# Editing a minibinder against glycine–tRNA ligase

The target is glycine–tRNA ligase from a Desulfobacterales bacterium, possibly a single domain of it.

Target sequence: MADTDLLFKFFDSYEAEAKRVTGEGLILPAYDYVLKCSHTFNVLDARGAISVTERTGFISRVRNLARLVAQGYLKQREEMDYPLKSKAAACEKE

Starting binder sequence: SEEEEERALAKMAKLLLRLARLWGAAEAAFASSSGSSSSRSAFRELRREWREQAKEMQKVYRELQQ

Predicted complex (target, then binder):
């Protein structure tokens, strides 16, 4: 009822915010928004608010969001750490 | 400590990739057997695993907030 409509809007908002803050390099808030998306889908699905044909789409969106945030973190780590590690590795080659 | 924070952040990334794999398995199951009773059973099993994953992810999140 009103709760399911609001939950669909929350899912959309959480997804959008996760993408936005990931693009800003704010991985911890993005991680939290992925969890919120996952939880919101669970509630909607448990209430029978998601049709079989809709379910695959929502599952794909949560998967893609989790991958996006994880990849954003790994890229951020590479930019912070890998220049020093590459430099050390190059020295060892010599 | 900074070492504990760095370990927690690395764990966060591993948990995100694991979550993506669990949801990808669910997506594949539905794509190959839409509407079947076996796809419903497979999804229920994955949902259980995912709930356990979410508990661990939330725990790591709280640690990083501190």
């Amino acid at each position: 009822m009103a709760d399911t409509d609001l939950l669909f809007k929350f899912f959309d908002s959480y997804e959008a915010e996760a993408k936005r803050v990931t693009g800003e390099g704010l991985i911890l808030p993005a991680y939290d928004y992925v969890l919120k998306c996952s939880h919101t889908f669970n509630v909607l699905d448990a209430r029978g608010a998601i049709s079989v044909t809709e379910r695959t789409g929502f599952i794909s969106r949560v998967r893609n969001l989790a991958r996006l945030v994880a990849q954003g973190y790994l890229k951020q780590r590479e930019e912070m750490d890998y220049p020093l590690k590459s430099k050390a590795a190059a020295c060892e080659k010599e | 400590s900074e070492e504990e924070e760095e370990r927690a952040l690395a764990k966060m990334a591993k948990l995100l990739l694991r979550l993506a794999r669990l949801w990808g398995a669910a997506e594949a199951a539905f794509a190959s057997s839409s509407g079947s009773s076996s796809s419903r059973s497979a999804f229920r099993e994955l949902r259980r695993e995912w709930r356990e994953q979410a508990k661990e992810m939330q725990k790591v999140y709280r640690e990083l907030q501190q």

All structures and binding outcomes here are computed predictions, not measurements.

## The middle of the binder's first helix

Q: Is binding predicted to be tighter or looser after the binder edit Trp23→Phe?

A: Tighter, so this becomes the working design. Phenylalanine keeps the tryptophan's contacts with target Phe41, Ile59, Val62 and Arg63 and adds Ser38, although binder Phe43 loses target Ile59. The smaller ring may fit this largely nonpolar patch more comfortably.

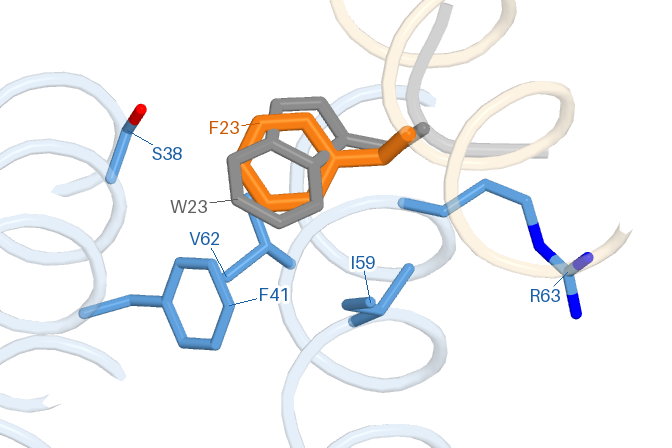
Trp23→Phe, with the old side chain gray, the new one orange, and target Ser38, Phe41, Ile59, Val62 and Arg63 blue. The close-ups each come from a single predicted structure, whose polar contacts are dashed; the text goes by what most predictions agree on, which may be fewer bonds.

Q: Categorise the predicted effect of Leu16→Asn: affinity-enhancing, affinity-reducing or affinity-neutral.

A: Strongly affinity-reducing, so Leu16 stays. The leucine nestles among target Tyr31, Val34, Ala66, Val69 and Ala70, whereas the asparagine variant cannot be placed reliably on the target. Burying an amide among these mostly nonpolar groups probably leaves its hydrogen-bonding needs unmet.

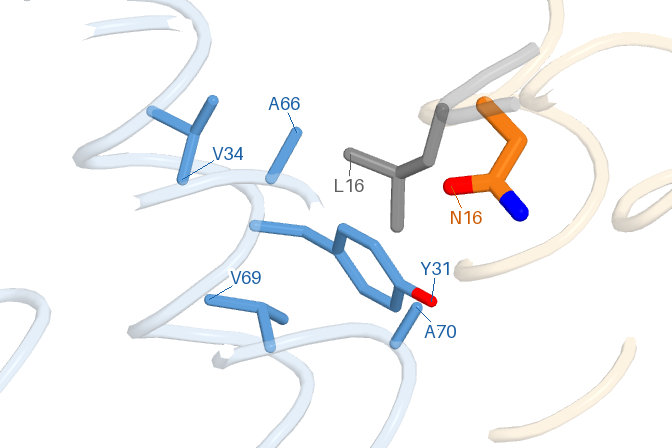
Leu16→Asn beside target Tyr31, Val34, Ala66, Val69 and Ala70.

Q: Does Leu16→Tyr weaken predicted binding?

A: Yes, severely, and the edit is dropped. Again no dependable bound arrangement emerges. Tyrosine may be too bulky for the pocket that leucine fills, which suggests that shape matters here as well as hydrophobicity.

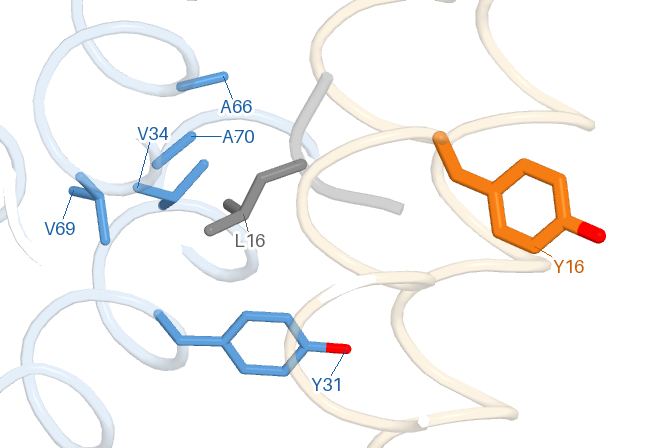
Leu16→Tyr, overlaid on the working design's pose, with target Tyr31, Val34, Ala66, Val69 and Ala70.

Q: Is Ala26→Phe predicted to improve on the working design?

A: Yes, an improvement, and it is kept. Alanine only grazes target Ile59, while phenylalanine rests against it, plausibly covering more nonpolar surface. Binder Leu19 also gains contact with target Ala66, and binder Ala20 with target Arg67.

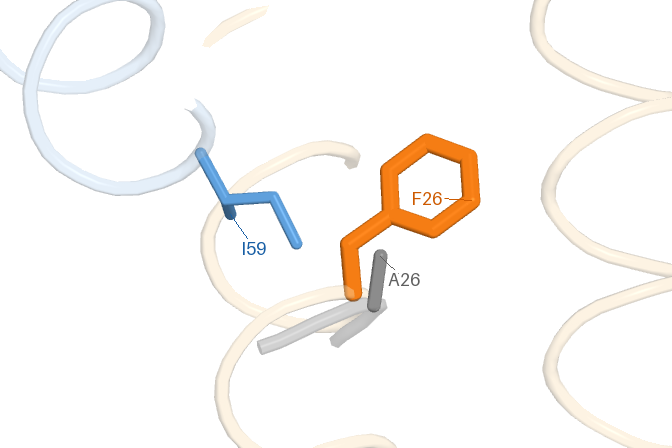
Ala26→Phe beside target Ile59.

## Along both helices

Q: Tighter or looser predicted binding after Leu9→Trp + Phe30→Gln?

A: Tighter, and both edits are carried forward. Early in the first helix, Trp9 retains the leucine's contact with target Tyr73 and extends to Ile27 and Leu28, while binder Met12 loses target Leu28. At the other end, Phe30 lies against target Val52 and Arg55; glutamine keeps the Arg55 contact and hydrogen-bonds to Arg55, Thr56 and the Val52 backbone. The gain could come from broader packing, the new polar bonds or both.

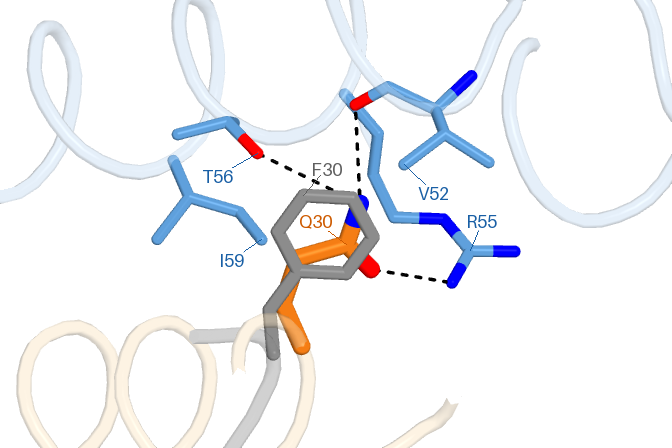
Phe30→Gln beside target Val52, Arg55, Thr56 and Ile59.

Q: Is Leu15→Val + Glu27→Val expected to be affinity-enhancing, affinity-reducing or affinity-neutral?

A: Strongly affinity-reducing, so neither is kept. Val15 meets target Tyr31 more fully than leucine does, but Val27 trades a salt bridge with target Arg63 for contact with Ile59, and binder Leu19 loses target Ala66. The missing charge pair is a plausible cause, as is placing two β-branched residues in the first helix. This step cannot separate them.

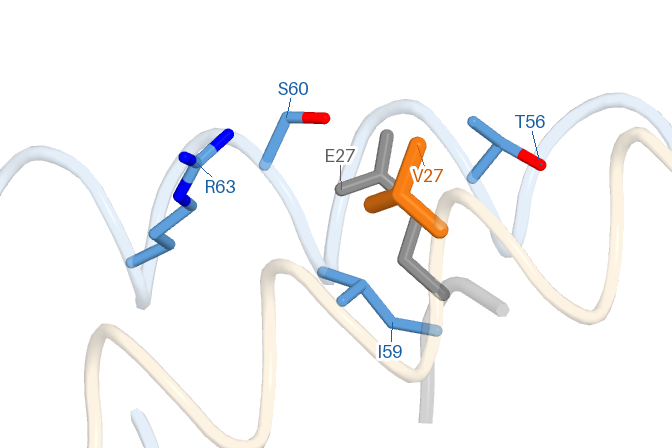
Glu27→Val beside target Thr56, Ile59, Ser60 and Arg63.

Q: Does Tyr61→Lys, in the second helix, weaken modelled binding?

A: No, binding looks unaffected, and Tyr61 stays. The ring lies against target Leu28, Tyr31 and Asp32. Lysine reaches only Asp32, but forms a salt bridge with it that may offset the lost packing.

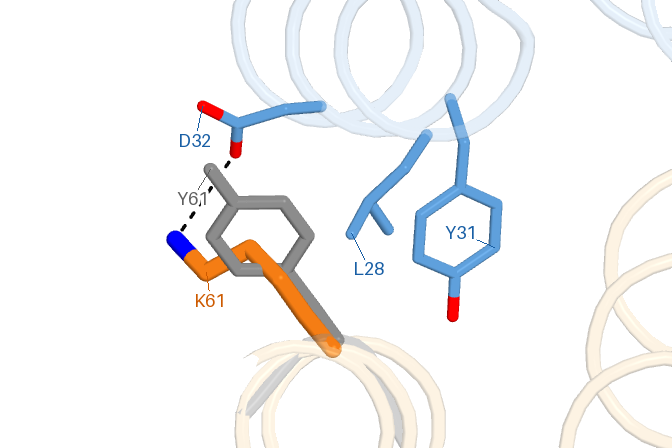
Tyr61→Lys beside target Leu28, Tyr31 and Asp32.

Q: Is Trp9→Phe + Leu16→Val + Ala20→Gly predicted to be an improvement?

A: No, a setback, and all three are discarded. Phe9 loses target Ile27 and Leu28 and only brushes Tyr73, Val16 loses target Val34, and Gly20 loses target Arg67. The contacts of binder Met12 and Leu19 also shift. Smaller side chains probably leave the interface underfilled, and glycine may destabilise the helix, but no single edit can be blamed.

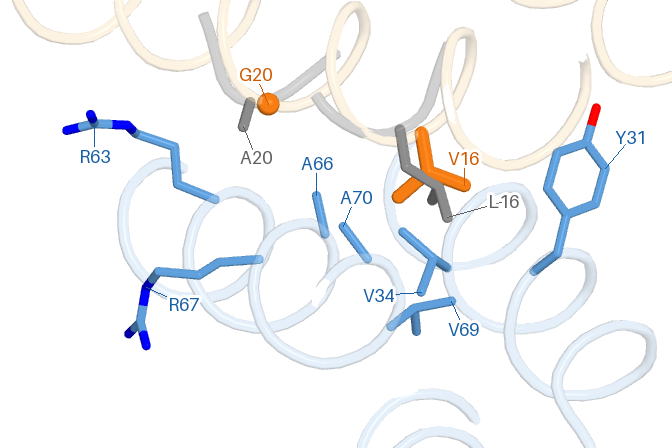
Leu16→Val + Ala20→Gly beside target Tyr31, Val34, Arg63, Ala66, Arg67, Val69 and Ala70.

Q: Is computed binding tighter or looser after Arg47→Met?

A: Looser, so Arg47 remains. From the second helix, the arginine forms a salt bridge with target Asp45. Uncharged methionine merely skims target Asn42, so losing the charge pair is the likely cost.

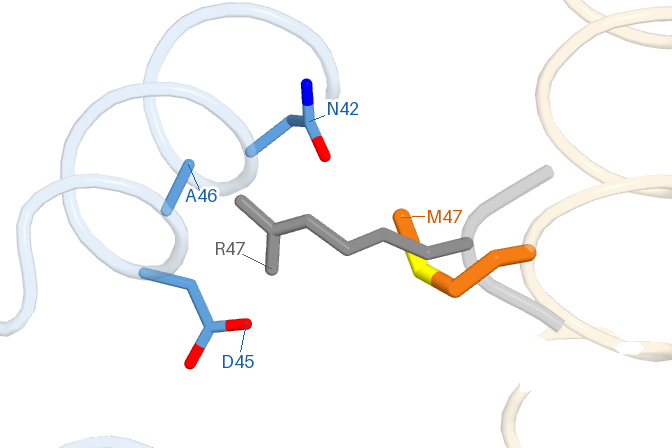
Arg47→Met beside target Asn42, Asp45 and Ala46.

Q: Categorise Glu6→Arg: does it enhance, reduce or preserve predicted affinity?

A: It is affinity-neutral, and Glu6 stays. Near the binder's N-terminus, a salt bridge with target Arg77 gives way to two positive side chains in contact. That should be unfavorable, so the contacts do not readily explain the result; solvent may screen these charges.

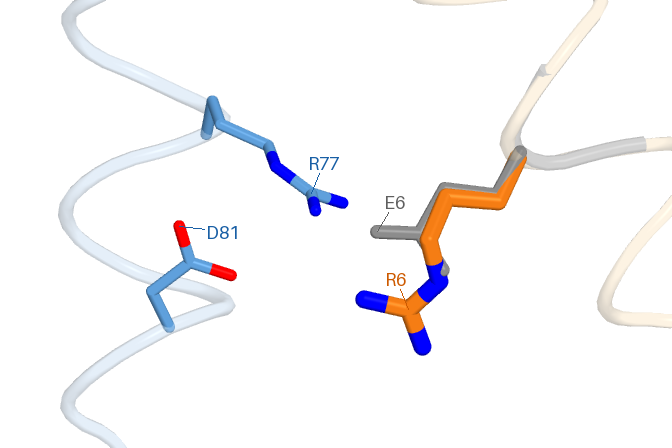
Glu6→Arg beside target Arg77 and Asp81.

Q: Does Trp9→Phe + Leu19→Met + Gly35→Glu weaken predicted binding?

A: Yes, it does, and none is kept. Phe9 holds target Tyr73 but gives up Ile27 and Leu28. Met19 keeps target Ala66 and adds Val34, which binder Leu16 loses. Target Ser38 also loses its contact with binder Phe23 and its hydrogen bond with binder Trp50. Position 35, in the binder's loop, makes no lasting contact either way. Both steps containing Phe9 fare worse, hinting that the larger ring helps, though neither isolates it.

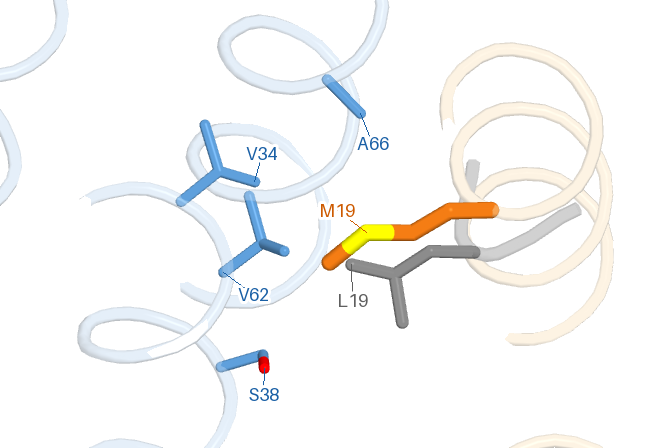
Leu19→Met beside target Val34, Ser38, Val62 and Ala66.

Q: Is Gln58→Arg expected to bind better than the working design?

A: No, roughly equally, so Gln58 remains. Either side chain reaches from the second helix to target Leu35, and the added charge forms no salt bridge with the target.

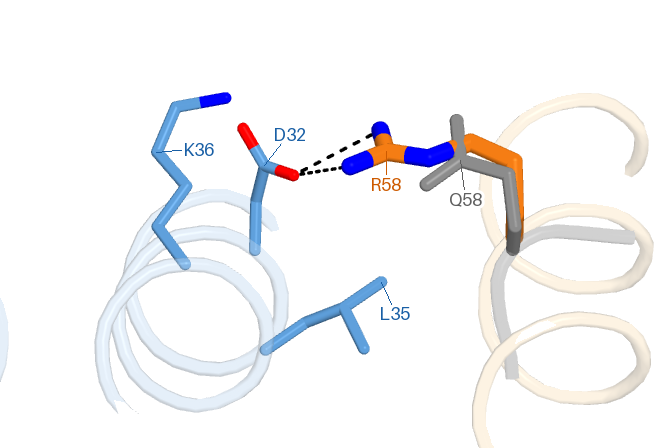
Gln58→Arg beside target Asp32, Leu35 and Lys36.

Q: Tighter or looser modelled binding after Ala10→Ile?

A: Neither, really, and Ala10 stays. Alanine's glancing contact with target Tyr73 is replaced by isoleucine leaning on Arg77. As with binder position 6, changing what meets that arginine seems to matter little.

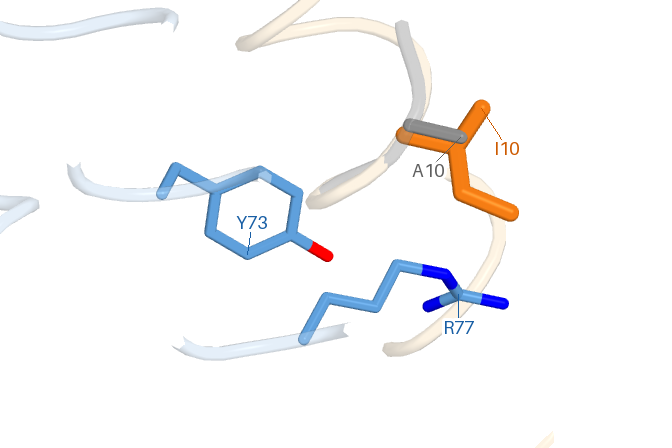
Ala10→Ile beside target Tyr73 and Arg77.

## Around the centre of the interface

Q: Categorise the prediction for Trp50→Thr: affinity-enhancing, affinity-reducing or affinity-neutral.

A: Affinity-neutral, so Trp50 is retained. This second-helix tryptophan touches target Ser38, His39 and Asn42 and hydrogen-bonds to Ser38; threonine touches only Asn42. Other binder residues may compensate: Leu19 gains target Ser38, Phe26 gains target Phe41, and Arg47 gains a backbone hydrogen bond with target Asn42.

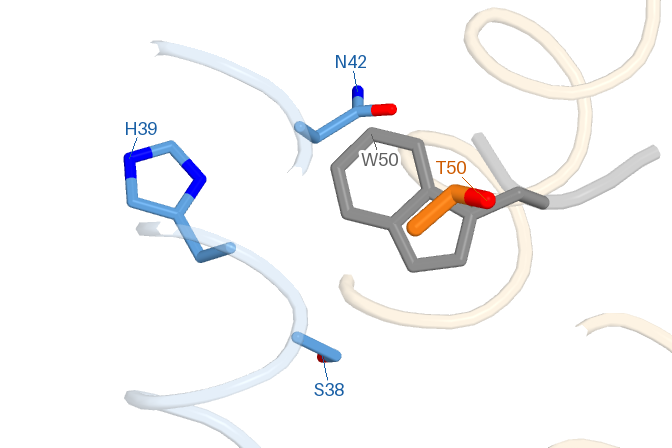
Trp50→Thr beside target Ser38, His39 and Asn42.

Q: Does Phe23→Met weaken computed binding?

A: No, it looks unaffected, and the working design is unchanged. Methionine keeps target Ile59, Val62 and Arg63 but loses Ser38 and Phe41. Binder Trp50 shifts its packing from target Ser38 to Phe41, while binder Gln30 and Phe43 no longer rest against target Arg55. An aromatic ring appears unnecessary at position 23.

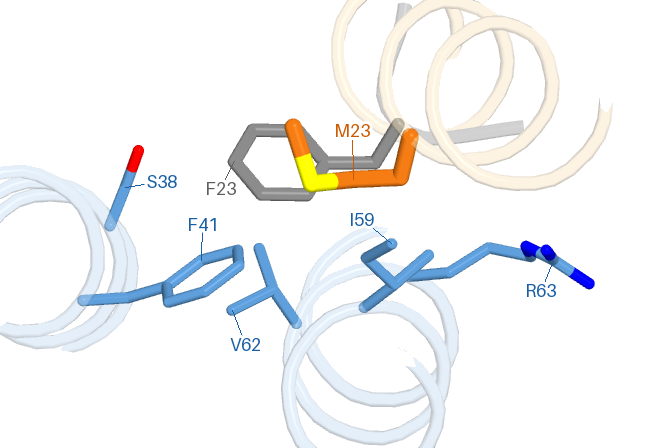
Phe23→Met beside target Ser38, Phe41, Ile59, Val62 and Arg63.

Q: Is Ala20→Leu predicted to improve on the working design?

A: No, the two are roughly equal, and Ala20 stays. Leucine adds target Arg63 to the existing Arg67 contact. However, binder Leu16 and Leu17 lose target Val34 and Ala70 respectively, and binder Leu19 moves from target Ala66 to Ser38. Gains and losses may cancel.

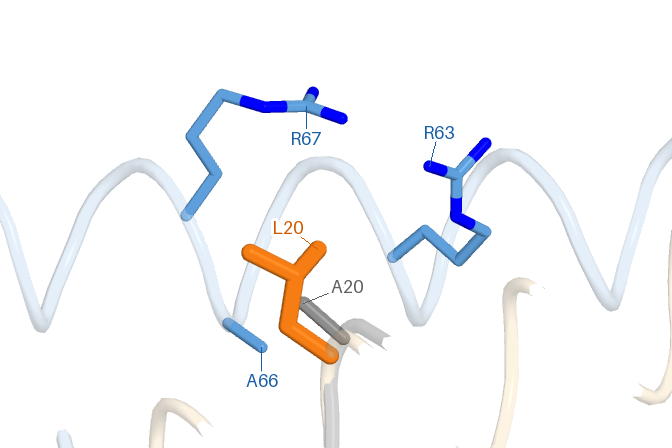
Ala20→Leu beside target Arg63, Ala66 and Arg67.

Q: Is predicted binding tighter or looser after Phe23→Leu + Gly35→Glu + Ala54→Met?

A: Tighter, and all three join the working design. Leu23 keeps target Ile59, Val62 and Arg63 while losing Ser38 and Phe41. In the second helix, Ala54 scarcely reaches target Leu35 and His39, whereas methionine settles against Ser38 and His39. Binder Glu35 has no persistent target partner.

Elsewhere, binder Glu27 gains contact with target Ile59 and Ser60, including a hydrogen bond to the serine, while binder Gln30 loses its interactions with target Val52 and Arg55. The extra reach of Met54 is a plausible contributor, but none of these edits is tested alone.

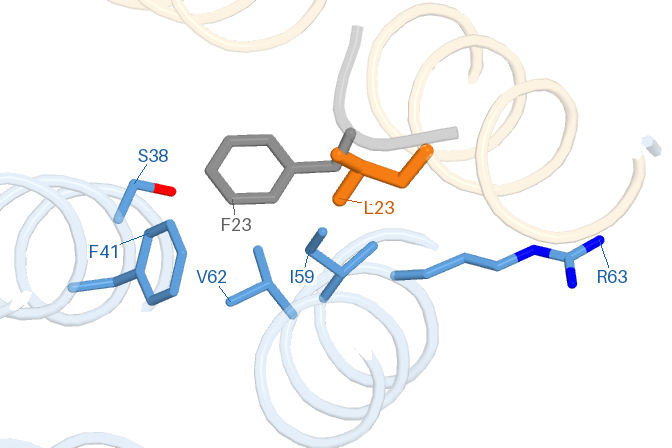
Phe23→Leu beside target Ser38, Phe41, Ile59, Val62 and Arg63.

Q: Is Leu16→Val + Gly24→Ser modelled as affinity-enhancing, affinity-reducing or affinity-neutral?

A: Affinity-reducing, and both are dropped. Val16 keeps target Tyr31, Ala66 and Ala70 but falls short of Val34 and Val69. Binder position 24 only grazes target Arg63 with either residue. Binder Glu27 also loses its hydrogen bond to target Ser60, and binder Tyr61 its contact with target Leu35. An underfilled pocket would agree with the earlier steps at position 16, though serine may contribute.

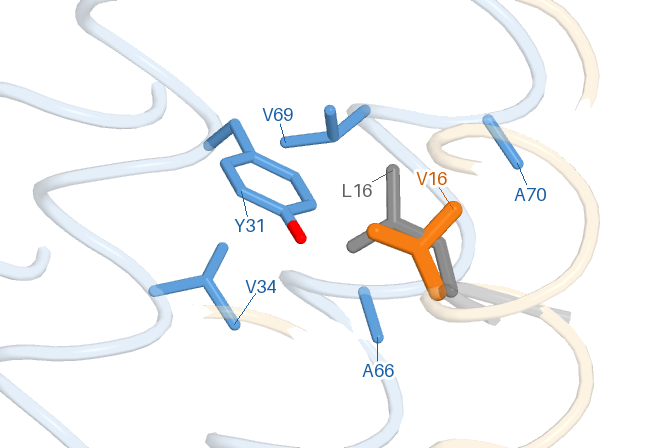
Leu16→Val beside target Tyr31, Val34, Ala66, Val69 and Ala70.

## The whole interface

The best design carries Leu9→Trp + Trp23→Leu + Ala26→Phe + Phe30→Gln + Gly35→Glu + Ala54→Met. It is predicted to bind far better than the starting binder, with a confidently modelled interface.

Final binder sequence: SEEEEERAWAKMAKLLLRLARLLGAFEAAQASSSESSSSRSAFRELRREWREQMKEMQKVYRELQQ

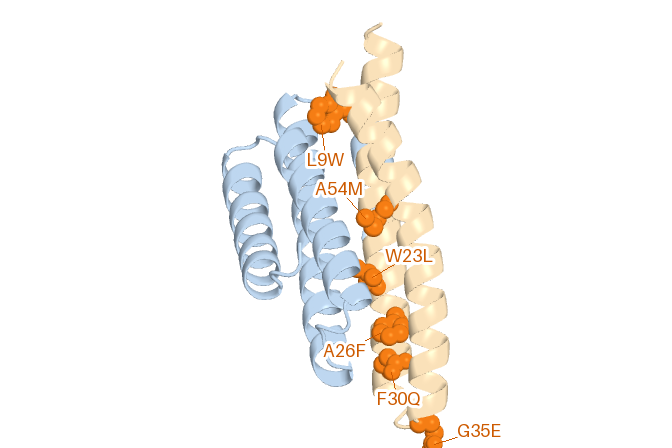
The final complex, with the target pale blue, the binder pale orange and side chains that differ from the start as orange spheres.

The predictions favor a well-fitted nonpolar face on the binder's first helix. The clearest preference is leucine at position 16, among target Tyr31, Val34, Ala66, Val69 and Ala70. Binder position 23 prefers phenylalanine to tryptophan and accommodates methionine or, alongside other edits, leucine. Position 26 benefits from phenylalanine against target Ile59. Binder Trp9, spanning target Ile27, Leu28 and Tyr73, and binder Met54, against target Ser38 and His39, are supported only as parts of combined edits, as is binder Gln30.

Among charges, the predictions favor keeping binder Arg47 opposite target Asp45 and, less certainly, binder Glu27 opposite target Arg63. Binder positions 6, 10, 20, 50, 58 and 61 each tolerate the replacement tested alone, without benefit. The predictions argue against polar or oversized residues at position 16, against shrinking several first-helix side chains together, and against replacing Arg47, or probably Glu27, with a nonpolar residue.